Interviewer: How does a binder grip a surface where charged side chains sit among aromatic and greasy ones? That is the problem at this site on a PBP domain-containing protein from Halomonadaceae, and we begin with an 85-residue minibinder.

Target: MLFCIHAYAENSTSPHDLVLIANPDSRTPMSISRETARAIFAMRQRSLDDSGAAIEVFVLPDASPVHSRFAKQVLGIYPSQLRLAWDRGVYSGTGQAPNQVTNQAQMLDRIANTTNGVGYVEREWVDERVRAIPLR

Starting binder: EEFDEEEVLKEAIKLAKKYSVKEVLKAAIKSGDEKAMATAIMAYYYKRFADEEDNLKEIREESYELAKELKEKGSLKNFLKFLLQ

Backbone model:
Amino acid sequence: MLFCIHAYAENSTSPHDLVLIANPDSRTPMSISRETARAIFAMRQRSLDDSGAAIEVFVLPDASPVHSRFAKQVLGIYPSQLRLAWDRGVYSGTGQAPNQVTNQAQMLDRIANTTNGVGYVEREWVDERVRAIPLR
Amino acid sequence: EEFDEEEVLKEAIKLAKKYSVKEVLKAAIKSGDEKAMATAIMAYYYKRFADEEDNLKEIREESYELAKELKEKGSLKNFLKFLLQ
Repeated sequence: MLFCIHAYAENSTSPHDLVLIANPDSRTPMSISRETARAIFAMRQRSLDDSGAAIEVFVLPDASPVHSRFAKQVLGIYPSQLRLAWDRGVYSGTGQAPNQVTNQAQMLDRIANTTNGVGYVEREWVDERVRAIPLR
Repeated sequence: EEFDEEEVLKEAIKLAKKYSVKEVLKAAIKSGDEKAMATAIMAYYYKRFADEEDNLKEIREESYELAKELKEKGSLKNFLKFLLQ
């Protein structure tokens, strides 16, 4: 039963796959769970450790296809769920909206220049200025 | 309990197609009617995301739950004013 075709497709990596990234000097763990990534990007988890240093979250615009794919494929939620969580937090004073960048080049630049910065790009954009963070 | 989710959603879609989000929010605030204000919240998120997500169910569920929570807290009007900023 189609083992070769299925295995081939599942083992392919794409330059368009979304990758979580952080500043290379950040305290972000070497890997995080999907649940932790979801909490970070929903702005529910604001710190990586007991020092209280704030995570600086960066996102592409709500309408960006890259953002939509990140939310759906990596976080397992829709972009509307993120926006609603951010609006709820901002309204109640219990949270902040993330920092918005305009494109993947700017994402890399902002993450490279923000010690506690966390964001995402397609795999083909990853370079030495950032550290990829696999999900476990 | 107080909102029929499907009725509110159908009205939200109708309003989002006919009026700007700003018009819908302002009219709902002026009315003071809780159902109208919940409808306006759902219309806001529908108009913003329905073309992008292909999944009305997710927008419906999340915005309805938000509106219901705001109603329970007596915060519907203030939240609509927040969205207008």

Designer: The site runs along a target helix from Pro79 to Tyr91, with Asp62 and Tyr78 on nearby loops. Every structure and binding effect we discuss is computed, not measured.

Interviewer: Each design is built on the best design so far and compared with it. What does M37L do? The binder's Met37, in helix 3, has no steady target contact.

Designer: It is predicted to bind better, so Leu37 is carried forward. Leucine makes no steady contact either, so any benefit is presumably indirect, perhaps through the binder's own packing.

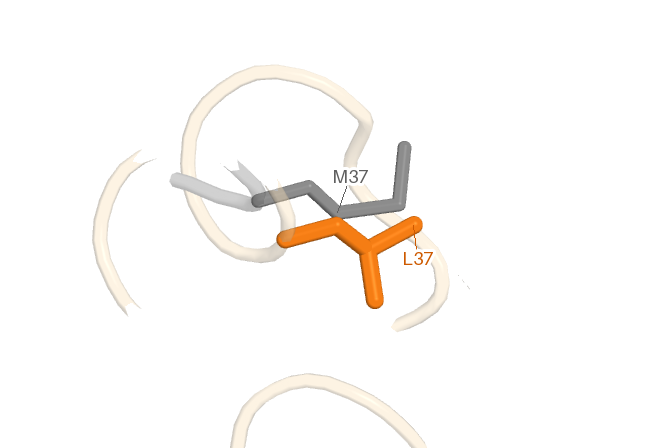
M37L, with no target residue near enough to draw; close-ups show old side chains in gray, new ones in orange and target residues in blue. Only one of the repeated predictions is pictured each time, with dashes for its possible hydrogen bonds; the description keeps to bonds found in a majority of the models.

Interviewer: And N55F+L66E+L70D? These binder positions rest against the target's Tyr78, Arg88 and Tyr91, respectively.

Designer: Predicted affinity is far lower. Phe55 meets target Tyr78 and Ser80, and Glu66 forms a salt bridge with Arg88, but Asp70 leaves Tyr91. A short carboxylate is probably poor cover for that ring, though the three changes cannot be separated.

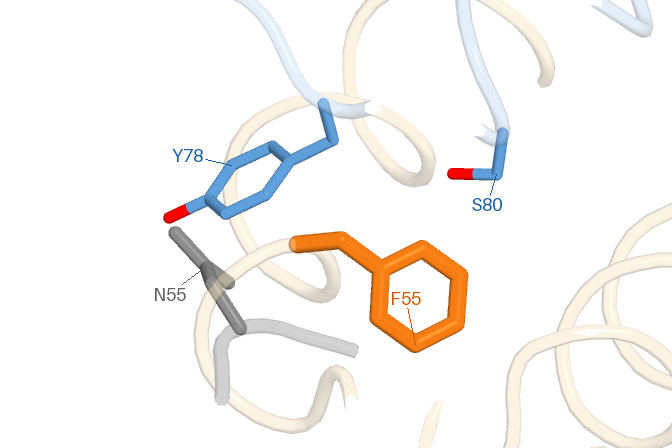
N55F beside target Tyr78 and Ser80.

Interviewer: What about Y45I+R48L+F79N? Binder Tyr45 touches target Leu84 and hydrogen-bonds to Asp87, Arg48 pairs with target Asp62 while lying against Arg83, and Phe79 contacts target Asp87 and Tyr91.

Designer: This is predicted to bind far worse, with no reliable placement on the target. Removing two rings and a salt bridge together may take away too much support.

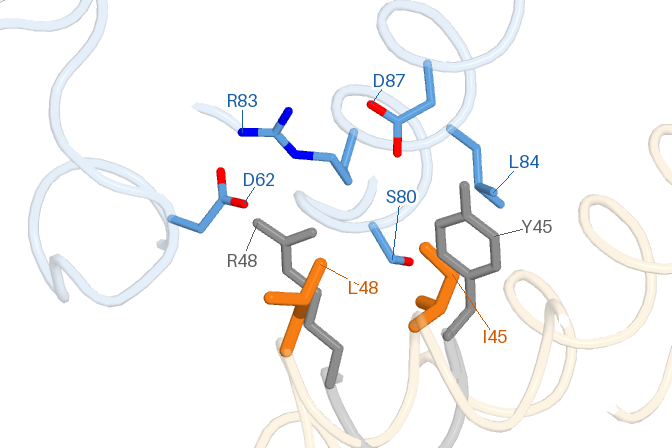
R48L and Y45I with target Asp62, Ser80, Arg83, Leu84 and Asp87.

Interviewer: In S63R+L83M, the original binder residues only graze target Leu84 and Asp87. What happens?

Designer: The pair is predicted to be harmless, but is not kept. Arg63 gains a hydrogen bond to target Ser80 as binder Glu53 loses its own, possibly an even trade. Met83 makes no steady contact.

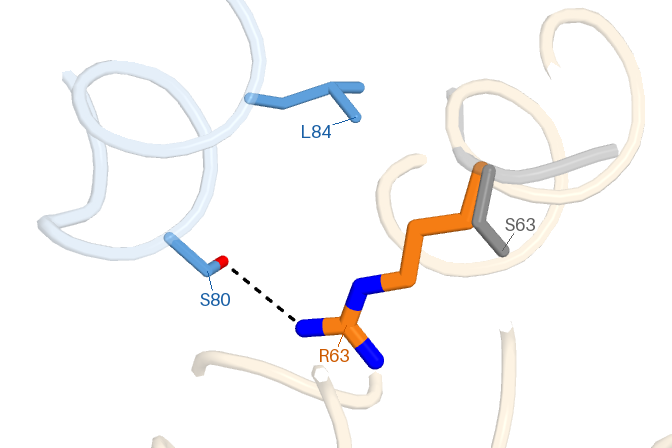
S63R near target Ser80 and Leu84.

Interviewer: R48I+E53F replaces the binder's partner for target Asp62, along with Glu53, which touches target Tyr78 and hydrogen-bonds to Ser80.

Designer: That is predicted to be harmful. Ile48 hardly reaches Asp62, and Phe53 has no steady partner. Both apolar side chains seem to give up polar bonds for little in return.

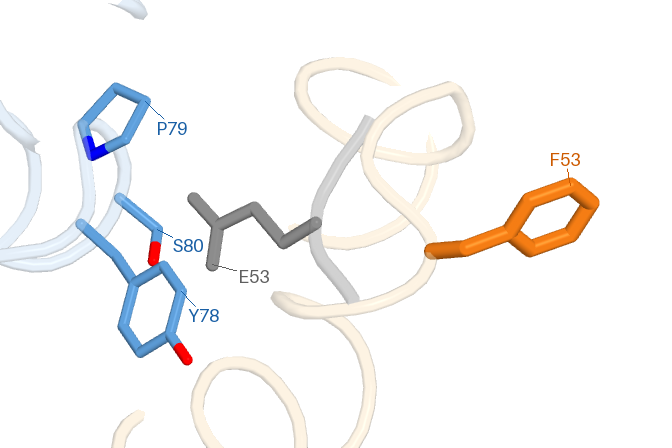
E53F with target Tyr78, Pro79 and Ser80.

Interviewer: How about I59N+S63Y? Binder Ile59 brushes target Ser80, and Ser63 brushes target Leu84.

Designer: It is predicted to bind worse. Tyr63 hydrogen-bonds to Ser80 and lies against Leu84, while Asn59 skims target Tyr78 and Gln81. Added contacts do not explain a loss; perhaps asparagine supports helix 4 less well.

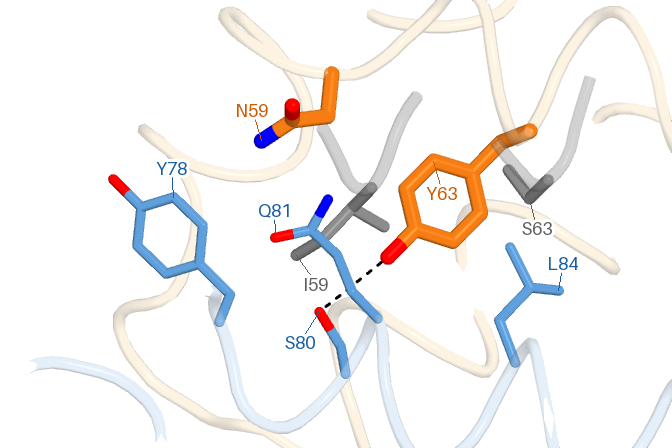
S63Y and I59N with target Tyr78, Ser80, Gln81 and Leu84.

Interviewer: Take E62D+S63V+L66V. Binder Glu62 hydrogen-bonds to target Gln81, Ser63 grazes Leu84, and Leu66 leans on Arg88.

Designer: Predicted affinity is about the same, so the best design so far stands. Binder Asp62 keeps the hydrogen bond, Val63 still grazes Leu84, and Val66 touches both Leu84 and Arg88. Similar chemistry apparently does a similar job.

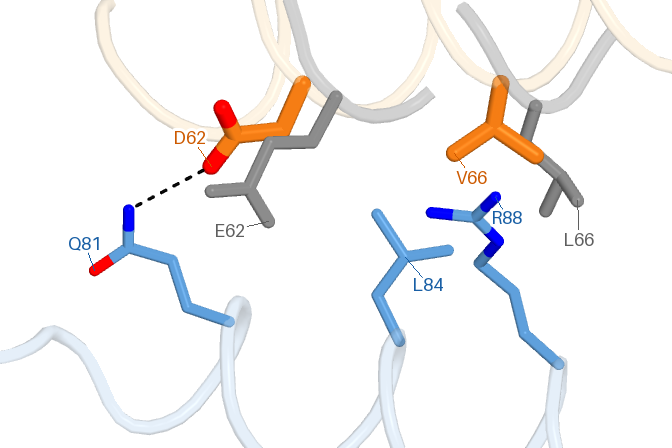
E62D and L66V with target Gln81, Leu84 and Arg88.

Interviewer: And I13V, in binder helix 1, where isoleucine has no steady target contact?

Designer: It is predicted to be neutral and is left behind. Val13 also stays off the target. Binder Glu53 loses its bonds to target Ser80 while Asn55 gains one, suggesting that this loop has alternative arrangements.

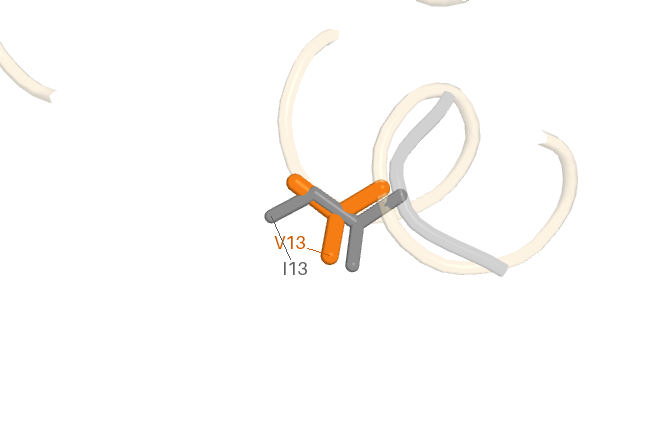
I13V, with no target residue close enough to show.

Interviewer: What of F49Y+E52D+E53F? Binder Phe49 sits against target Asp62, Pro79, Ser80 and Arg83. Glu52 just reaches target Lys72, and Glu53 holds Tyr78 and Ser80.

Designer: Predicted affinity falls. Tyr49 hydrogen-bonds to Asp62 and keeps the other contacts, and Asp52 pairs with Lys72, but Phe53 again finds no steady partner. That unpartnered ring is a plausible cost, though it is not isolated.

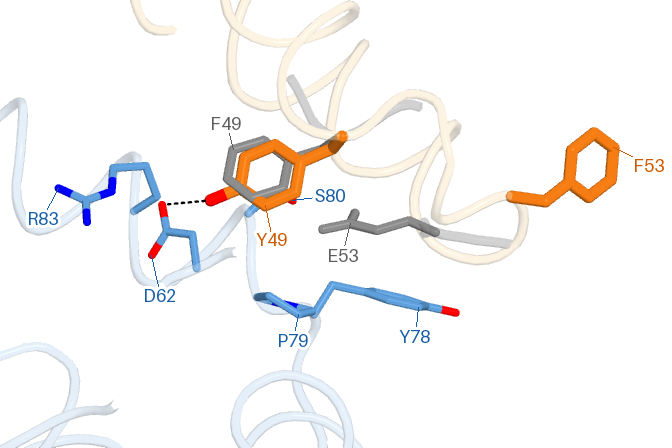
F49Y and E53F with target Asp62, Tyr78, Pro79, Ser80 and Arg83.

Interviewer: What does I59F do alone, given binder Ile59's light touch on target Ser80?

Designer: The change is predicted to be harmful. Phe59 presses more fully against Ser80, so contacts alone offer no explanation. A bulky ring may simply fit this space poorly.

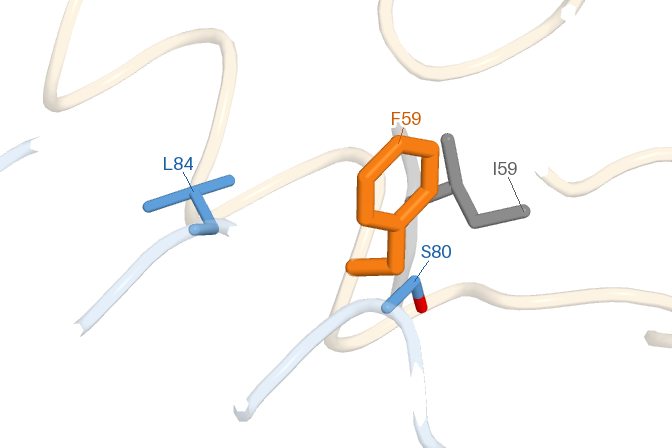
I59F near target Ser80 and Leu84.

Interviewer: Consider Y45W+N55F+E58I. Binder Tyr45 engages target Leu84 and Asp87, while Asn55 and Glu58 both touch target Tyr78.

Designer: Predicted affinity drops sharply, and the complex has no dependable geometry. Tryptophan is larger and lacks the hydroxyl that can bond to Asp87, but the two greasy replacements could matter as much.

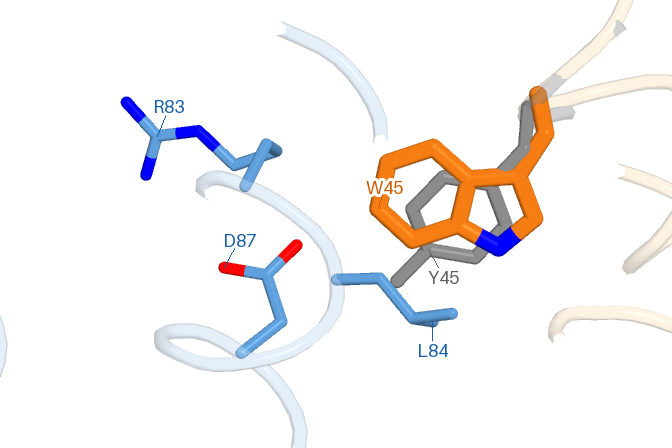
Y45W with target Arg83, Leu84 and Asp87.

Interviewer: And S75E+F79Y, in binder helix 5? Both original residues lie against target Tyr91, and Phe79 also touches Asp87.

Designer: This is predicted to bind better and becomes the best design so far. Both new residues stay against Tyr91, and Glu75 adds a hydrogen bond to it. Tyr79 leaves Asp87, which binder Tyr45 now packs against. Combining ring coverage with a polar partner may suit a target tyrosine, though neither change gets sole credit.

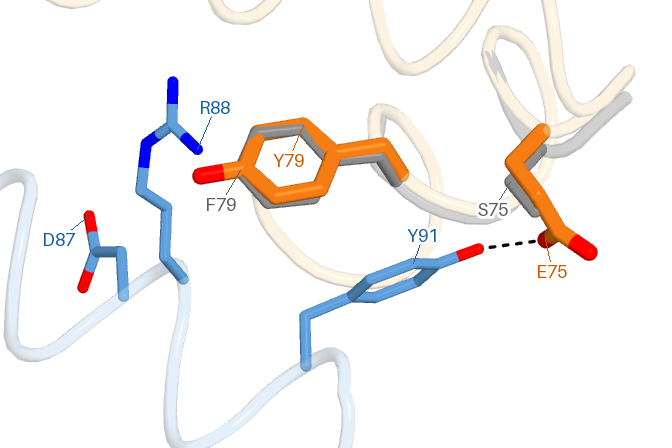
F79Y and S75E with target Asp87, Arg88 and Tyr91.

Interviewer: F49Q+E62G replaces the binder's ring at target Pro79 and Arg83, and its hydrogen bond to target Gln81. How does it fare?

Designer: It is predicted to bind worse. Gln49 has no steady contact, Gly62 scarcely meets target Leu84, and packing on Tyr91 thins. Losing the ring probably matters, and glycine may loosen helix 4.

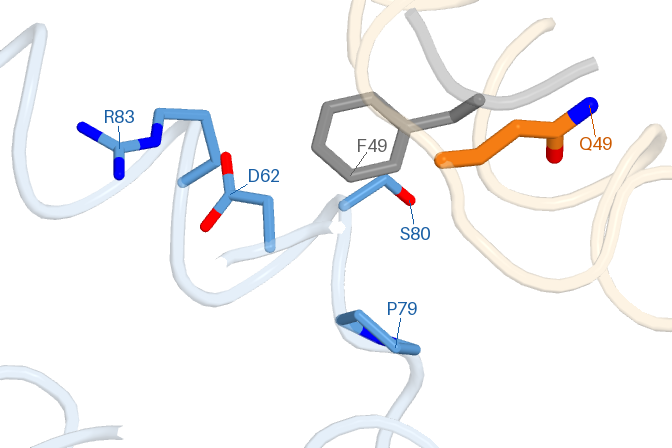
F49Q with target Asp62, Pro79, Ser80 and Arg83.

Interviewer: What about K22N+M42I+E61K? None of those binder residues steadily touches the target.

Designer: Predicted affinity is higher, and all three are carried forward. The new residues stay off the target too. Binder Glu52 now touches target Tyr78 and hydrogen-bonds to Ser80, while Glu58 leaves Tyr78 and Glu62 leaves Gln81. The effect looks indirect, and its source is unclear.

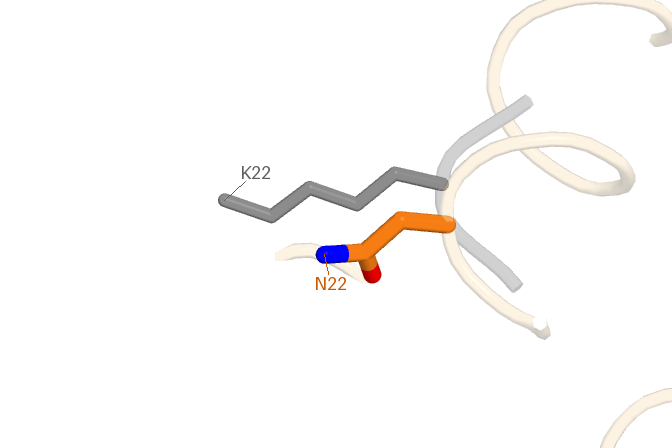
K22N, with no target residue within drawing range.

Interviewer: Then F49W+E75Y+Y79F? Binder Phe49 occupies its patch by target Pro79, Glu75 hydrogen-bonds to target Tyr91, and Tyr79 rests on that same ring.

Designer: Together they are predicted to be harmful. Trp49 keeps the same neighbors, Tyr75 makes a backbone hydrogen bond to Tyr91, and Phe79 still touches it. Binder Tyr45 and Glu62 lose some packing, so extra bulk may disturb the fit.

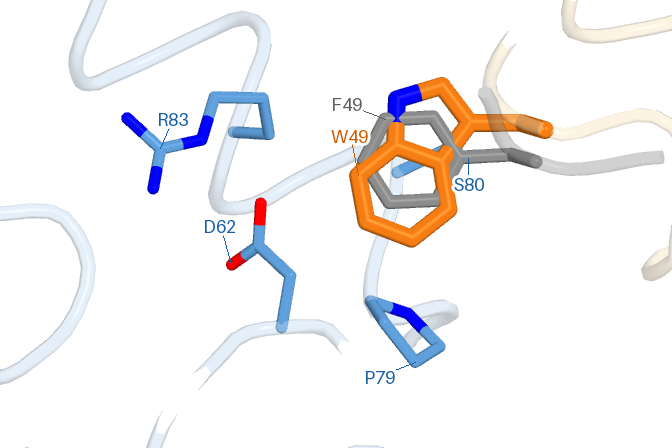
F49W with target Asp62, Pro79, Ser80 and Arg83.

Interviewer: How does F49H+E52N+L70K compare? Besides Phe49's patch, it involves binder Glu52's hold on target Tyr78 and Ser80, and Leu70's contact with target Tyr91.

Designer: It is predicted to bind much worse. His49 and Lys70 keep their contacts, but Asn52 turns to target Ser68 and Lys72, and binder Asp54 leaves Tyr78. The loop shift may hurt, as may putting more polar groups where apolar ones packed.

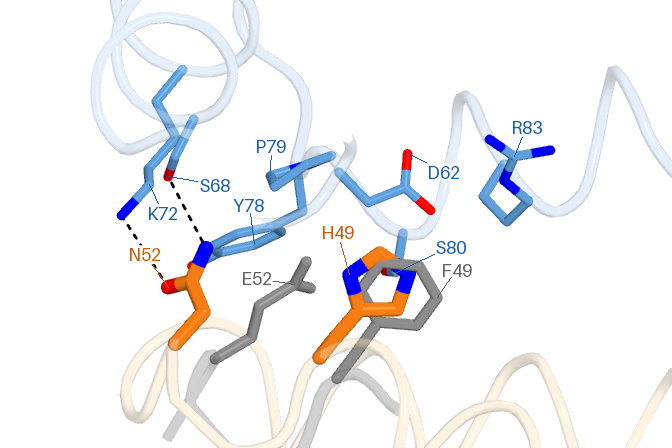
F49H and E52N with target Asp62, Ser68, Lys72, Tyr78, Pro79, Ser80 and Arg83.

Interviewer: And E52Y+I59T+Y79K? Binder Glu52 holds target Tyr78 and Ser80, Ile59 now packs against Ser80, and Tyr79 meets target Tyr91.

Designer: Here predicted affinity is far lower. Tyr52 moves to target Ala63. Thr59 hydrogen-bonds to Ser80, and Lys79 pairs with target Asp87 while still touching Tyr91. Those new bonds apparently cannot offset losing the loop's hold and an aromatic partner for Tyr91.

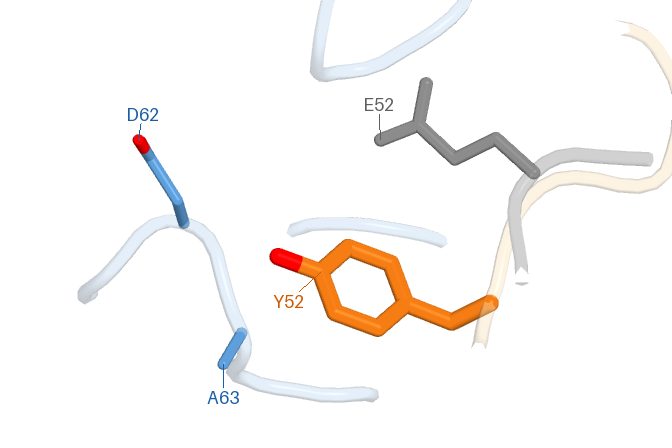
E52Y with target Asp62 and Ala63, the old binder overlaid on the new pose.

Interviewer: What happens with F49T+E62N+N78W? Binder Phe49 spans its patch, Glu62 lies against target Leu84, and Asn78 against target Tyr91.

Designer: The set is predicted to be very harmful. Thr49 retains only target Ser80, Asn62 stays on Leu84, and Trp78 hardly touches Tyr91. Threonine seems too small to replace the ring, while tryptophan's size adds no coverage.

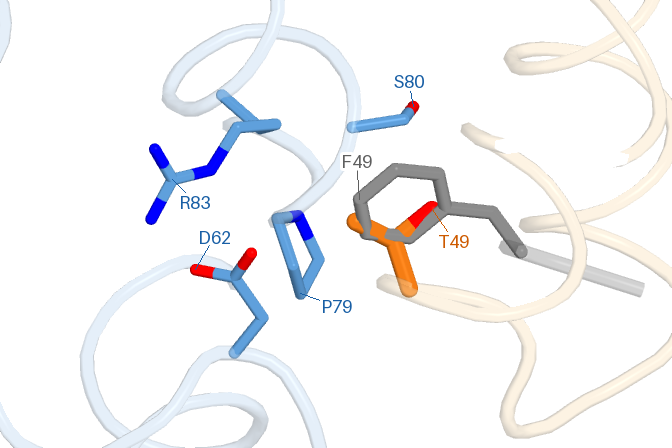
F49T with target Asp62, Pro79, Ser80 and Arg83.

Interviewer: And F49S+E62L+E75I? The original binder residues meet the target's Pro79 patch, Leu84 and Tyr91, respectively.

Designer: This one is predicted to bind far worse. Ser49 only brushes target Ser80, Leu62 skims Gln81 and Leu84, and Ile75 touches Tyr91 without the hydrogen bond. Lost packing and the lost bond probably both contribute.

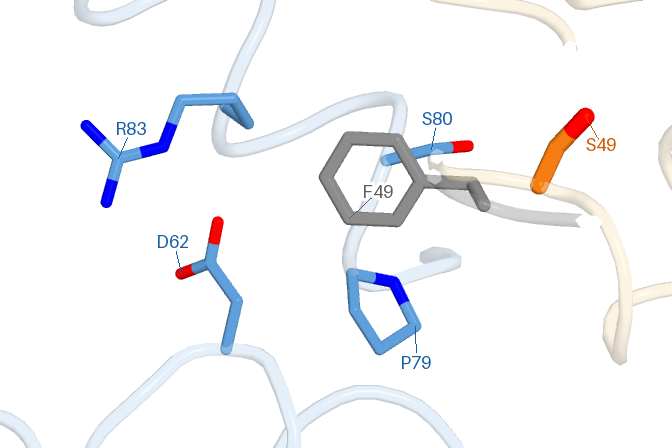
F49S with target Asp62, Pro79, Ser80 and Arg83.

Interviewer: Which design comes out best overall?

Designer: The one carrying M37L+S75E+F79Y+K22N+M42I+E61K. It is predicted to bind far better than the start, with a confidently modelled interface.

Final binder: EEFDEEEVLKEAIKLAKKYSVNEVLKAAIKSGDEKALATAIIAYYYKRFADEEDNLKEIRKESYELAKELKEKGELKNYLKFLLQ

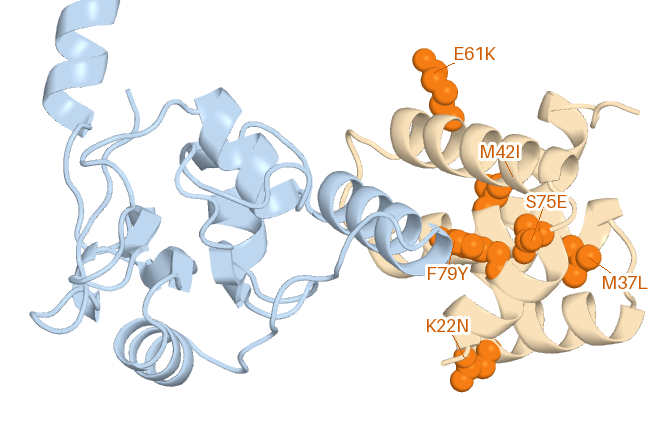
The final complex, with the target pale blue, the binder pale orange and side chains that differ from the start as orange spheres.

Interviewer: So what does this target want from a binder?

Designer: The predictions favor aromatic packing supported by polar bonds. Binder Phe49 covers target Asp62, Pro79, Ser80 and Arg83, and binder Tyr45 meets Leu84 while hydrogen-bonding to Asp87. Every design replacing either has lower predicted affinity, though always with other changes present.

Around target Tyr91, they favor binder Leu70, Asn78, Tyr79 and Phe82 for packing, with Glu75 supplying a hydrogen bond. Target Arg88 takes an apolar neighbor at binder position 66 and a salt bridge from Glu69. Target Tyr78 and Ser80 suit a polar binder loop, here Glu52, Asp54 and Asn55, with Ile59 alongside.

They argue against rings in that loop, phenylalanine at binder position 59, small residues at 49 and charges at 70. They also favor exploring positions off the interface, such as 37, over assuming that any added contact helps.